User: The surface this nanobody covers is a mostly helical face of the DNA-binding transcriptional regulator AraC, where hydrophobic side chains lie among arginines and glutamates.

Target: MSLSAAQQAARLLAERPEHDWRLDELAALVHLSVSQLGRMFSRRFGRTPMRFLMYLRARLLATLLRETDLPIAEAMNKVGWRSRGHAARYFKAVFGVSPSNYRGSGYVTNDSVPSE

Starting binder: AVQLQASGGGFVQPGGSLRLSCAASGFVIIPYPMGWFRQAPGKEREFVSAIDWKGDTTYYADSVKGRFTISRDNSKNTVYLQMNSLRAEDTATYYCAASLLGGGTDPEDYDYWGQGTQVTVSS

This is the structural model for those sequences.
């Protein structure tokens, strides 16, 4: 048995999280309409494809902040965030603190997925 | 292409120890729960152990609790299974797997699979 289209889409995101993904691009690669992808992906993963990607990038950023001394802006760019304001807001929503405080405090805060 | 390369299997006497490794390529394991499963000939694949993305929470099948320890080294993109006090019933092919969601004990919830490494425990 082959992977479902939702699993194929999630694997594409996981393999290239830094890529500037568009939803129509992702849907085309798995041979679905955007609406079909959204339904199938949410059924399998409990969130939309773009929310999945943002959560993935947040976890990758958290690890870069702890394991390297890269400047925060460079770390954000490395995981595929092009808007530093959006990255910081989403990161704070996921982890409860700013990226700089996360690195400086050493605290592990709430890492729950934000509500849609 | 993504690959989960399991290694470290072999022959061992009862009571012995082995350490399995699962090295990932083609993606980073950092944001994902990881798991170990095993399958003996003629049996269904069964859950052995799992570890969350941060490495803080570990899970074990009752049959291996206290004997097996899962760990991860995110800097090496690798997951380990330390197996102590091995028994004949631990003989199986051991597979590592990655879940792109919450992991758990059900093989259906894992999205990437390695080819496995054989562990044989015999007198």
């Amino acid at each position: 048995m082959s992977l479902s289209a939702a699993q194929q889409a999630a694997r594409l995101l996981a393999e290239r999280p830094e890529h500037d993904w568009r939803l129509d691009e992702l849907a085309a690669l798995v041979h679905l309409s955007v609406s079909q992808l959204g339904r199938m992906f949410s059924r399998r993963f409990g969130r939309t494809p773009m929310r999945f990607l943002m959560y993935l990038r947040a976890r990758l950023l958290a690890t870069l902040l702890r394991e390297t001394d890269l400047p925060i802006a460079e770390a954000m760019n490395k995981v595929g965030w092009r808007s530093r304001g959006h990255a910081a807001r989403y990161f704070k929503a996921v982890f409860g603190v700013s990226p700089s405080n996360y690195r400086g405090s050493g605290y592990v805060t709430n890492d729950s997925v934000p509500s849609e | 292409a993504v690959q989960l390369q399991a290694s470290g299997g072999g022959f061992v006497q009862p009571g012995g120890s082995l350490r399995l490794s699962c090295a990932a390529s083609g993606f980073v394991i950092i944001p994902y729960p990881m798991g170990w499963f095993r399958q003996a000939p003629g049996k269904e694949r069964e859950f052995v152990s799992a570890i969350d993305w941060k490495g803080d929470t570990t899970y074990y099948a009752d049959s291996v609790k206290g004997r097996f320890t899962i760990s991860r080294d995110n800097s090496k993109n690798t997951v380990y299974l330390q197996m102590n006090s091995l028994r004949a019933e631990d003989t199986a092919t051991y597979y590592c797997a990655a879940s792109l969601l919450g992991g758990g004990t059900d093989p259906e919830d894992y999205d990437y699979w390695g080819q496995g490494t054989q562990v044989t425990v015999s007198s």

How should I read the comparisons?

Model: Every structure and every verdict on binding is computed, not measured. Each variant is compared with the current lead, initially your starting binder. Numbering runs sequentially along each chain, without an antibody scheme.

User: Does p.Pro31Trp strengthen the binder's hold?

Model: No, predicted binding gets weaker. In CDR1, Pro31 rests against target Leu56, Arg59 and Leu60, with a backbone hydrogen bond to Arg59. The tryptophan variant cannot be placed reliably, so the rigid proline may suit the loop as it currently sits.

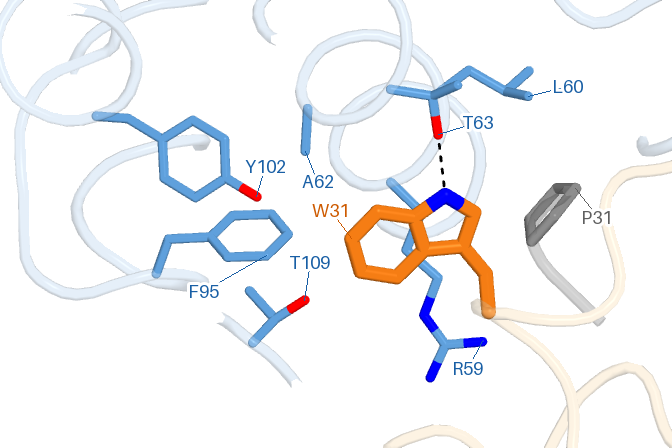
The p.Pro31Trp site, with the old side chain gray, the new one orange, and target residues including Arg59 and Leu60 blue. Dashes in these pictures mark polar contacts in a single prediction; the text counts only contacts that most of the models share.

User: Is p.Ile30Ser/p.Trp53Arg/p.Leu101Thr an upgrade?

Model: No, a predicted downgrade. Ile30 meets target Leu60 and Thr63, Trp53 in CDR2 meets target Arg59, Phe95 and Asp111, and Leu101 in CDR3 meets target Phe45. No dependable complex emerges, plausibly because all three loops give up hydrophobic surface.

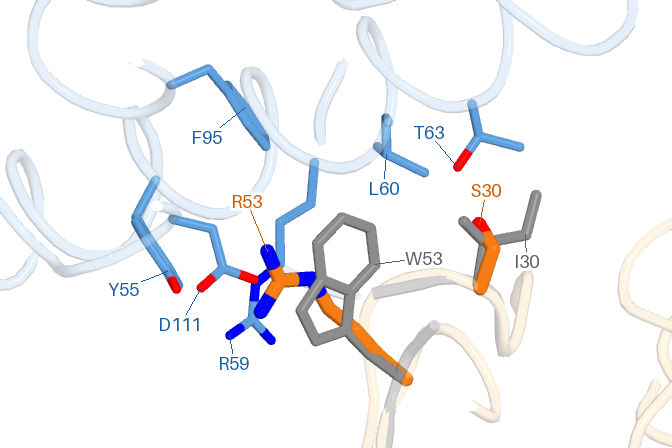
Overlaid on the earlier pose, p.Trp53Arg and p.Ile30Ser near target Arg59, Leu60 and Phe95.

User: Would p.Pro31Tyr be a gain or a loss?

Model: A predicted loss. Proline's fit against target Leu56, Arg59 and Leu60 gives way to an uncertain arrangement, leaving no new contacts to explain why tyrosine fares worse in this background.

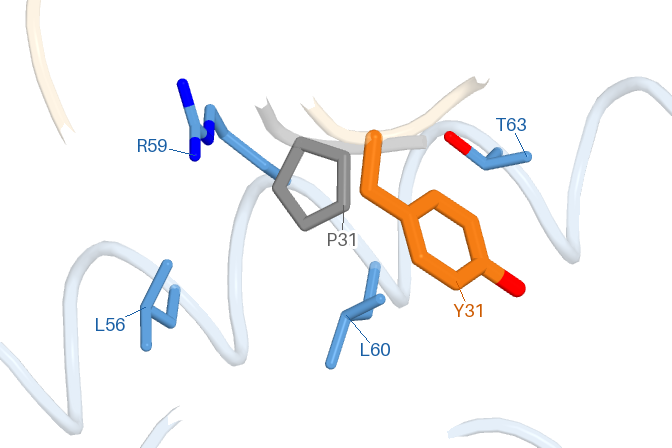
The p.Pro31Tyr site beside target Leu56, Arg59 and Leu60.

User: Does p.Lys54Phe/p.Leu100Glu/p.Tyr112Asp represent an improvement?

Model: No, a computed regression. Lys54 only grazes the target, but Leu100 nestles among target Ala10, Arg11, Ala14 and Phe52, and Tyr112 hydrogen-bonds to target Glu15. The variant's placement is unresolved. Burying one carboxylate and bringing another near Glu15 could both be costly.

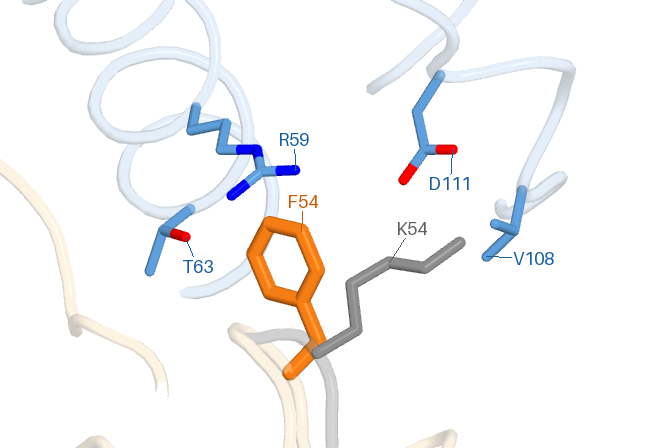
Overlaid on the earlier pose, p.Lys54Phe near target Val108 and Asp111.

User: Is the interaction likely to be reinforced by p.Gly26Arg?

Model: No, it is predicted to stay about as is. Gly26 in CDR1 skims target Glu15, and arginine finds no lasting partner. Elsewhere, CDR1 loses some packing while Leu101 picks up target Tyr55.

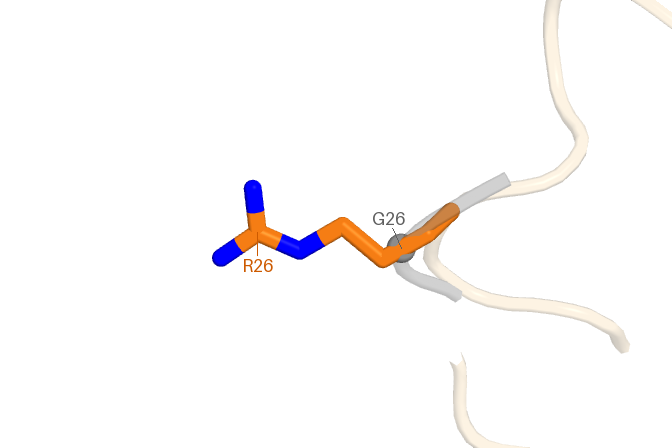
The p.Gly26Arg site, with the old binder overlaid on the new pose and no target residue close enough to draw.

User: Does p.Tyr32Leu/p.Leu101Glu/p.Tyr112Phe tighten the hold?

Model: No, modelled binding weakens. Tyr32 touches target Leu56, Leu101 touches target Phe45, and Tyr112 bonds to target Glu15. The new geometry is uncertain, but glutamate is a poor match for an aromatic face, and phenylalanine lacks tyrosine's hydrogen-bonding hydroxyl.

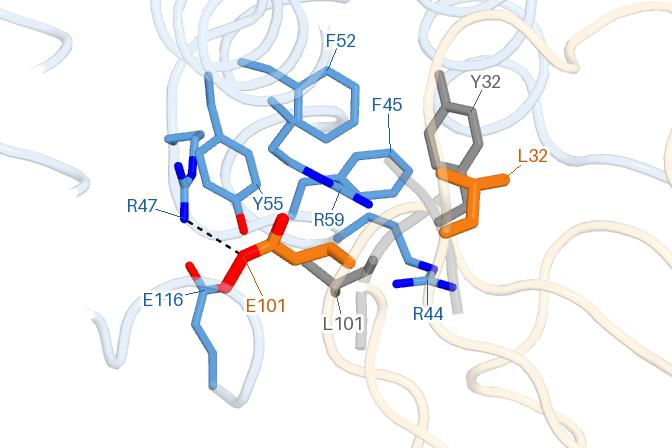
The p.Leu101Glu and p.Tyr32Leu sites with target Phe45, Phe52 and Arg59.

User: Is p.Val28Phe/p.Trp53Leu/p.Leu100Tyr an upgrade?

Model: No, more of a sidegrade in the predictions. Phe28 packs against target Pro17 and Leu60, where valine only brushes Leu60. Tyr100 trades target Arg11 for Phe45 and a backbone hydrogen bond to Arg59. Leu53, however, loses tryptophan's contacts with target Arg59 and Phe95. These effects may cancel, and the starting binder remains the current lead.

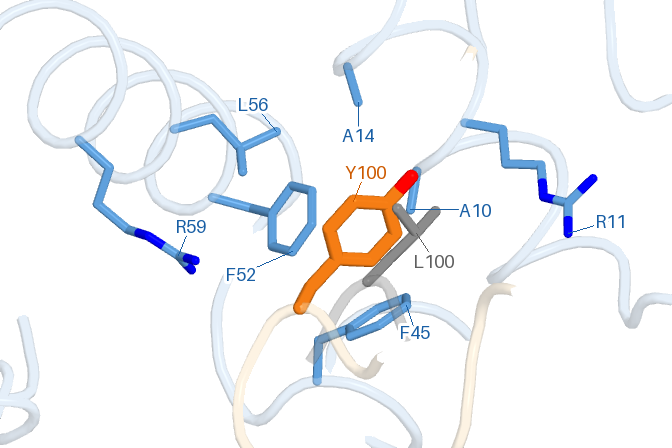
The p.Leu100Tyr site among target Ala10, Ala14, Phe45 and Phe52.

User: Would p.Gly102Glu be a gain or a loss?

Model: A large predicted gain, making this the current lead. Gly102 in CDR3 has no stable contact, while glutamate lightly touches target Arg47 and Tyr55. Binder Ile29 also gains target Thr63, Leu64 and Glu67, as Ile30 loosens from Thr63. Attraction to Arg47 or a less flexible loop may help, though such light contact hardly explains the size of the gain.

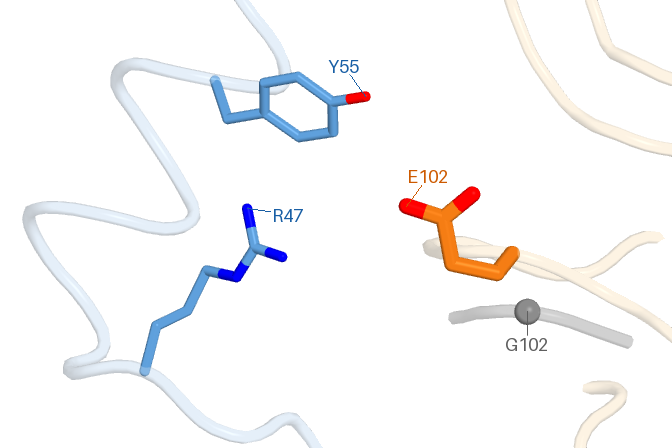
The p.Gly102Glu site beside target Arg47 and Tyr55.

User: Does p.Pro31Arg/p.Asp52Asn/p.Tyr112Leu improve binding?

Model: No, a large regression is predicted. Pro31 lies against target Arg59 and Leu60, and Tyr112 against target Arg11 and Glu15, while Asp52 has no consistent partner. Two contact sites change together, and without a trustworthy structure the blame cannot be divided.

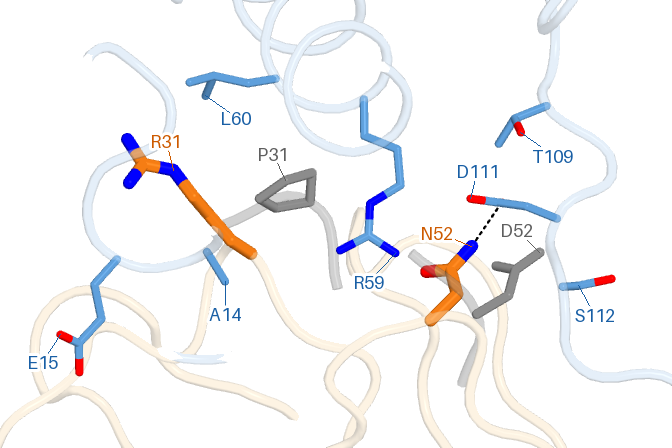
The p.Pro31Arg and p.Asp52Asn sites with target Arg59, Leu60 and Asp111.

User: Is p.Glu108Met/p.Asp109Trp/p.Tyr112Asp likely to reinforce the interaction?

Model: No, it is expected to undermine it badly. In CDR3, Met108 keeps the backbone bond to target Arg44, and Trp109 packs against that arginine, which Asp109 only grazes. Asp112 exchanges tyrosine's packing and bond to target Glu15 for a salt bridge to target Arg11, and Ile29 loses its new contacts. Removing two acids near Arg44 while adding one near Glu15 may outweigh the bridge.

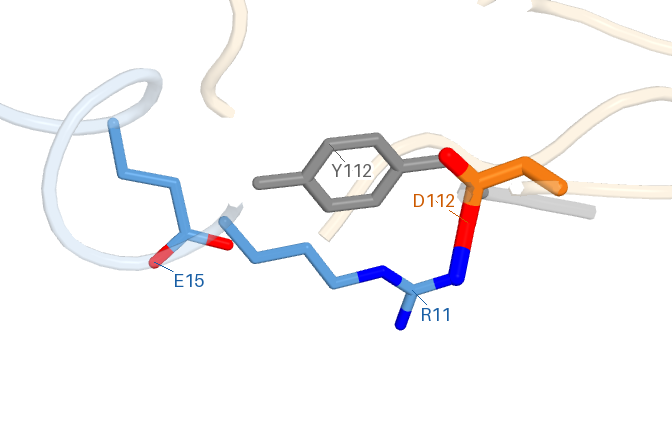
The p.Tyr112Asp site with target Arg11 and Glu15.

User: Does p.Ile30Val/p.Tyr32Leu strengthen the hold?

Model: No, computed binding gets weaker. Val30 meets target Arg59 in place of isoleucine's faint touch on Thr63, but Leu32 loses tyrosine's packing against target Leu56. Ile29 shifts from target Thr63, Leu64 and Glu67 to Leu60, suggesting that CDR1 settles differently.

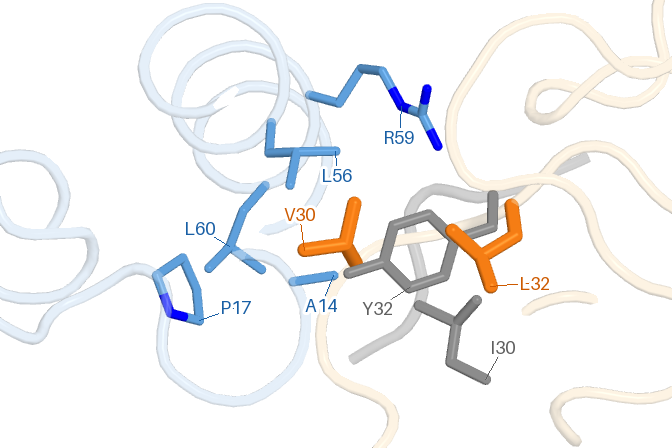
The p.Ile30Val and p.Tyr32Leu sites near target Leu56, Arg59 and Leu60.

User: Is p.Trp53Gln/p.Asp109Gln/p.Tyr112Lys an upgrade?

Model: No, a steep predicted downgrade, with no reliable placement. Trp53 spans target Arg59, Ala62 and Phe95, which glutamine probably cannot cover. The variant also removes an acid near target Arg44 and puts a positive charge where tyrosine leans on target Arg11.

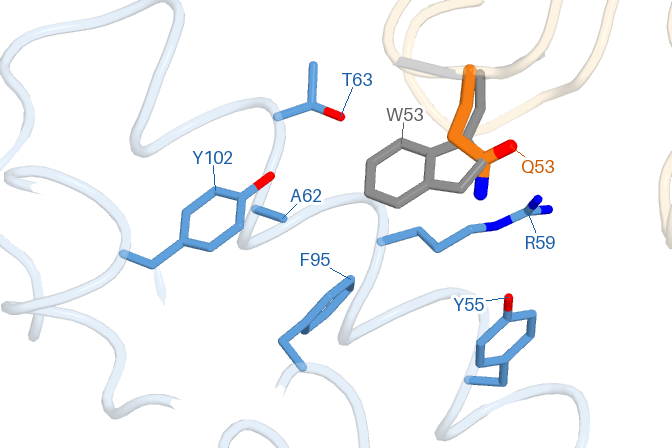
Overlaid on the earlier pose, p.Trp53Gln near target Arg59, Ala62 and Phe95.

User: Would p.Pro31Arg/p.Tyr32Leu be a gain or a loss?

Model: A predicted gain, and both join Glu102 in the current lead. Arg31 exchanges proline's packing for a backbone bond to target Arg59 and a salt bridge to target Glu67. Leu32 leaves target Leu56 and only skims Arg59, while Ile29 moves to target Pro17 and Leu60 and Ile30 gains target Ala14. The bridge may help, but each replacement also appears in a losing trial, so context seems to matter.

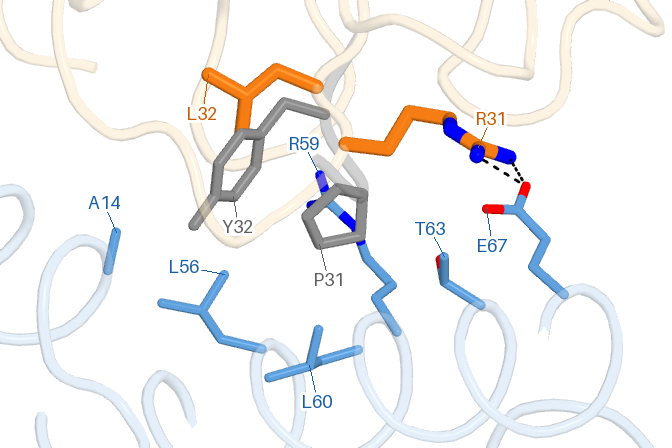
The p.Pro31Arg and p.Tyr32Leu sites with target Leu56, Arg59 and Glu67.

User: Does p.Ile30Leu/p.Leu101Val/p.Tyr112Asp represent an improvement?

Model: No, a major computed regression. Ile30 now covers target Ala14, Pro17 and Leu56, and Leu101 sits among target Phe45, Arg47, Phe52 and Tyr55. The variant has no convincing fit. Valine may be too short for that aromatic cluster, and aspartate again replaces a hydrogen-bond partner of target Glu15 with a like charge.

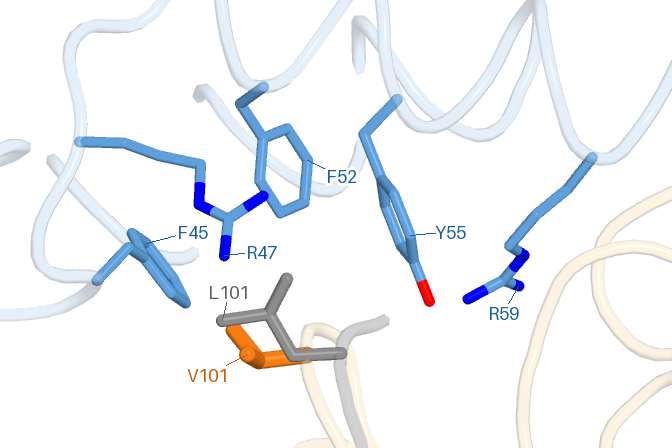
The p.Leu101Val site among target Phe45, Phe52 and Tyr55.

User: Is the interaction likely to be reinforced by p.Trp53Arg/p.Lys54Phe/p.Leu101Pro?

Model: No, it is predicted to be severely undermined. Lys54 has no steady contact to lose, but Trp53 covers target Arg59 and Phe95, and Leu101 occupies the aromatic cluster. With the new geometry unresolved, repulsion between Arg53 and target Arg59, and distortion of CDR3 by proline, are only plausible causes.

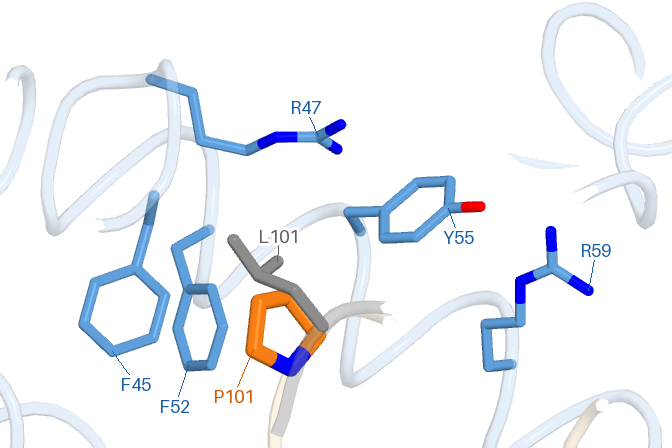
The p.Leu101Pro site among target Phe45, Arg47 and Phe52.

User: Does p.Arg31Tyr/p.Lys54Trp/p.Tyr112Leu strengthen the hold?

Model: Yes, predicted binding strengthens, and all three enter the current lead. Tyr31 keeps the backbone bond to target Arg59, replacing the salt bridge with a hydrogen bond to Glu67 and packing against Thr63 and Glu67. Unlike lysine, Trp54 covers target Thr63, Arg66 and Glu67. Leu112 leaves target Arg11 and Glu15 for Leu3. Binder Asp56 and Glu102 gain salt bridges to target Arg66 and Arg47, respectively, though Leu100 loses some packing. The two rings may cooperate on one helix, but no replacement can be credited alone.

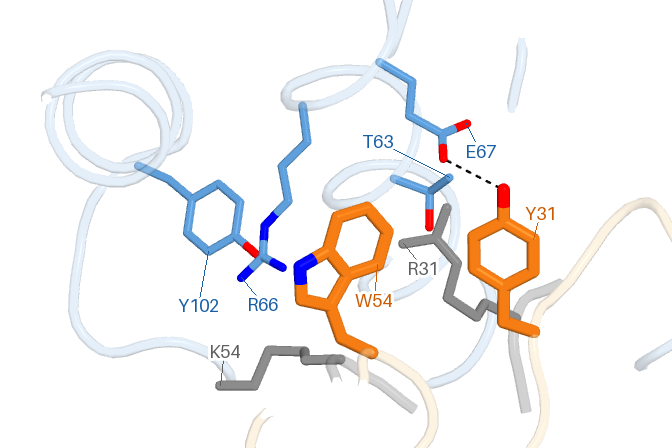
The p.Arg31Tyr and p.Lys54Trp sites with target Thr63, Arg66 and Glu67.

User: Is p.Ile29Leu/p.Trp54Glu an upgrade?

Model: No, a modelled downgrade. Leu29 loses isoleucine's contacts with target Pro17 and Leu60. Glu54 merely brushes target Arg66 and Tyr102, and Tyr31 loses its bond to target Glu67. A charge complementary to Arg66 apparently cannot make up for the lost packing.

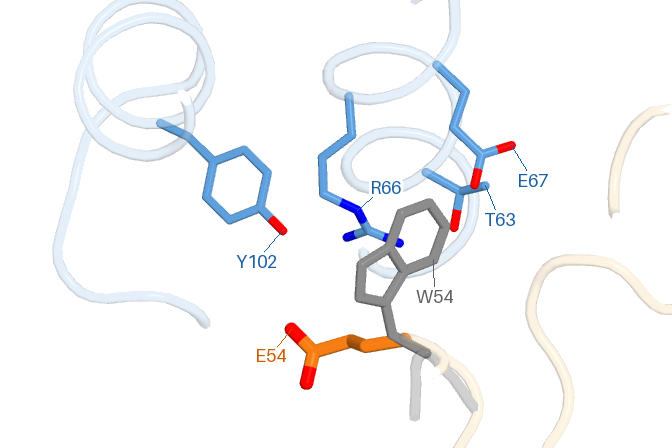
The p.Trp54Glu site near target Thr63, Arg66 and Glu67.

User: Which design ranks highest overall?

Model: The one carrying p.Pro31Tyr/p.Tyr32Leu/p.Lys54Trp/p.Gly102Glu/p.Tyr112Leu. It is predicted to bind far better than the start, with a confidently modelled interface.

Its sequence: AVQLQASGGGFVQPGGSLRLSCAASGFVIIYLPMGWFRQAPGKEREFVSAIDWWGDTTYYADSVKGRFTISRDNSKNTVYLQMNSLRAEDTATYYCAASLLEGGTDPEDYDLWGQGTQVTVSS

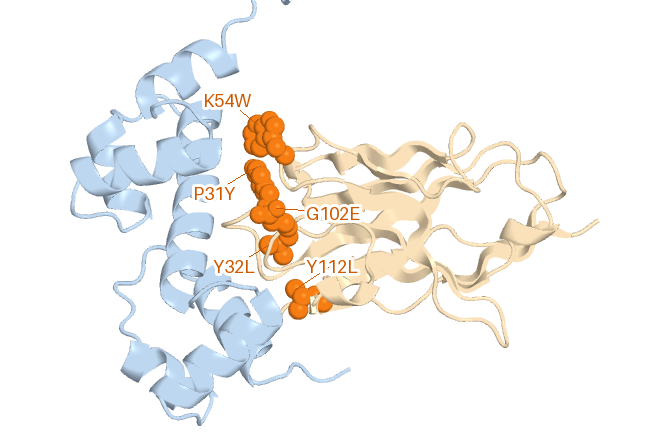
The final complex, with the target pale blue, the binder pale orange and side chains differing from the start as orange spheres.

User: What does this target want from a binder?

Model: The predictions favor hydrophobic packing bordered by acids that meet the target's arginines. In CDR1, that means isoleucines at 29 and 30 against target Pro17, Leu56 and Leu60, and, given suitable neighbours, a side chain at 31 that can bond to target Glu67. In CDR2, broad rings at 53 and 54 cover the target helix from Arg59 to Glu67. In CDR3, they favor leucine or a similarly bulky uncharged residue at 100, and leucine at 101 among target Phe45, Phe52 and Tyr55. Binder Asp56, Glu102 and Asp111 pair with target Arg66, Arg47 and Arg44, respectively, and Glu102 is the only replacement with a predicted benefit in isolation.

The predictions disfavor an aromatic at 31 on its own in the starting loop. On the less direct evidence of combined replacements, they also argue against arginine or glutamine at 53, acids at 54, 100 or 112, and anything shorter, polar or proline-like at 101.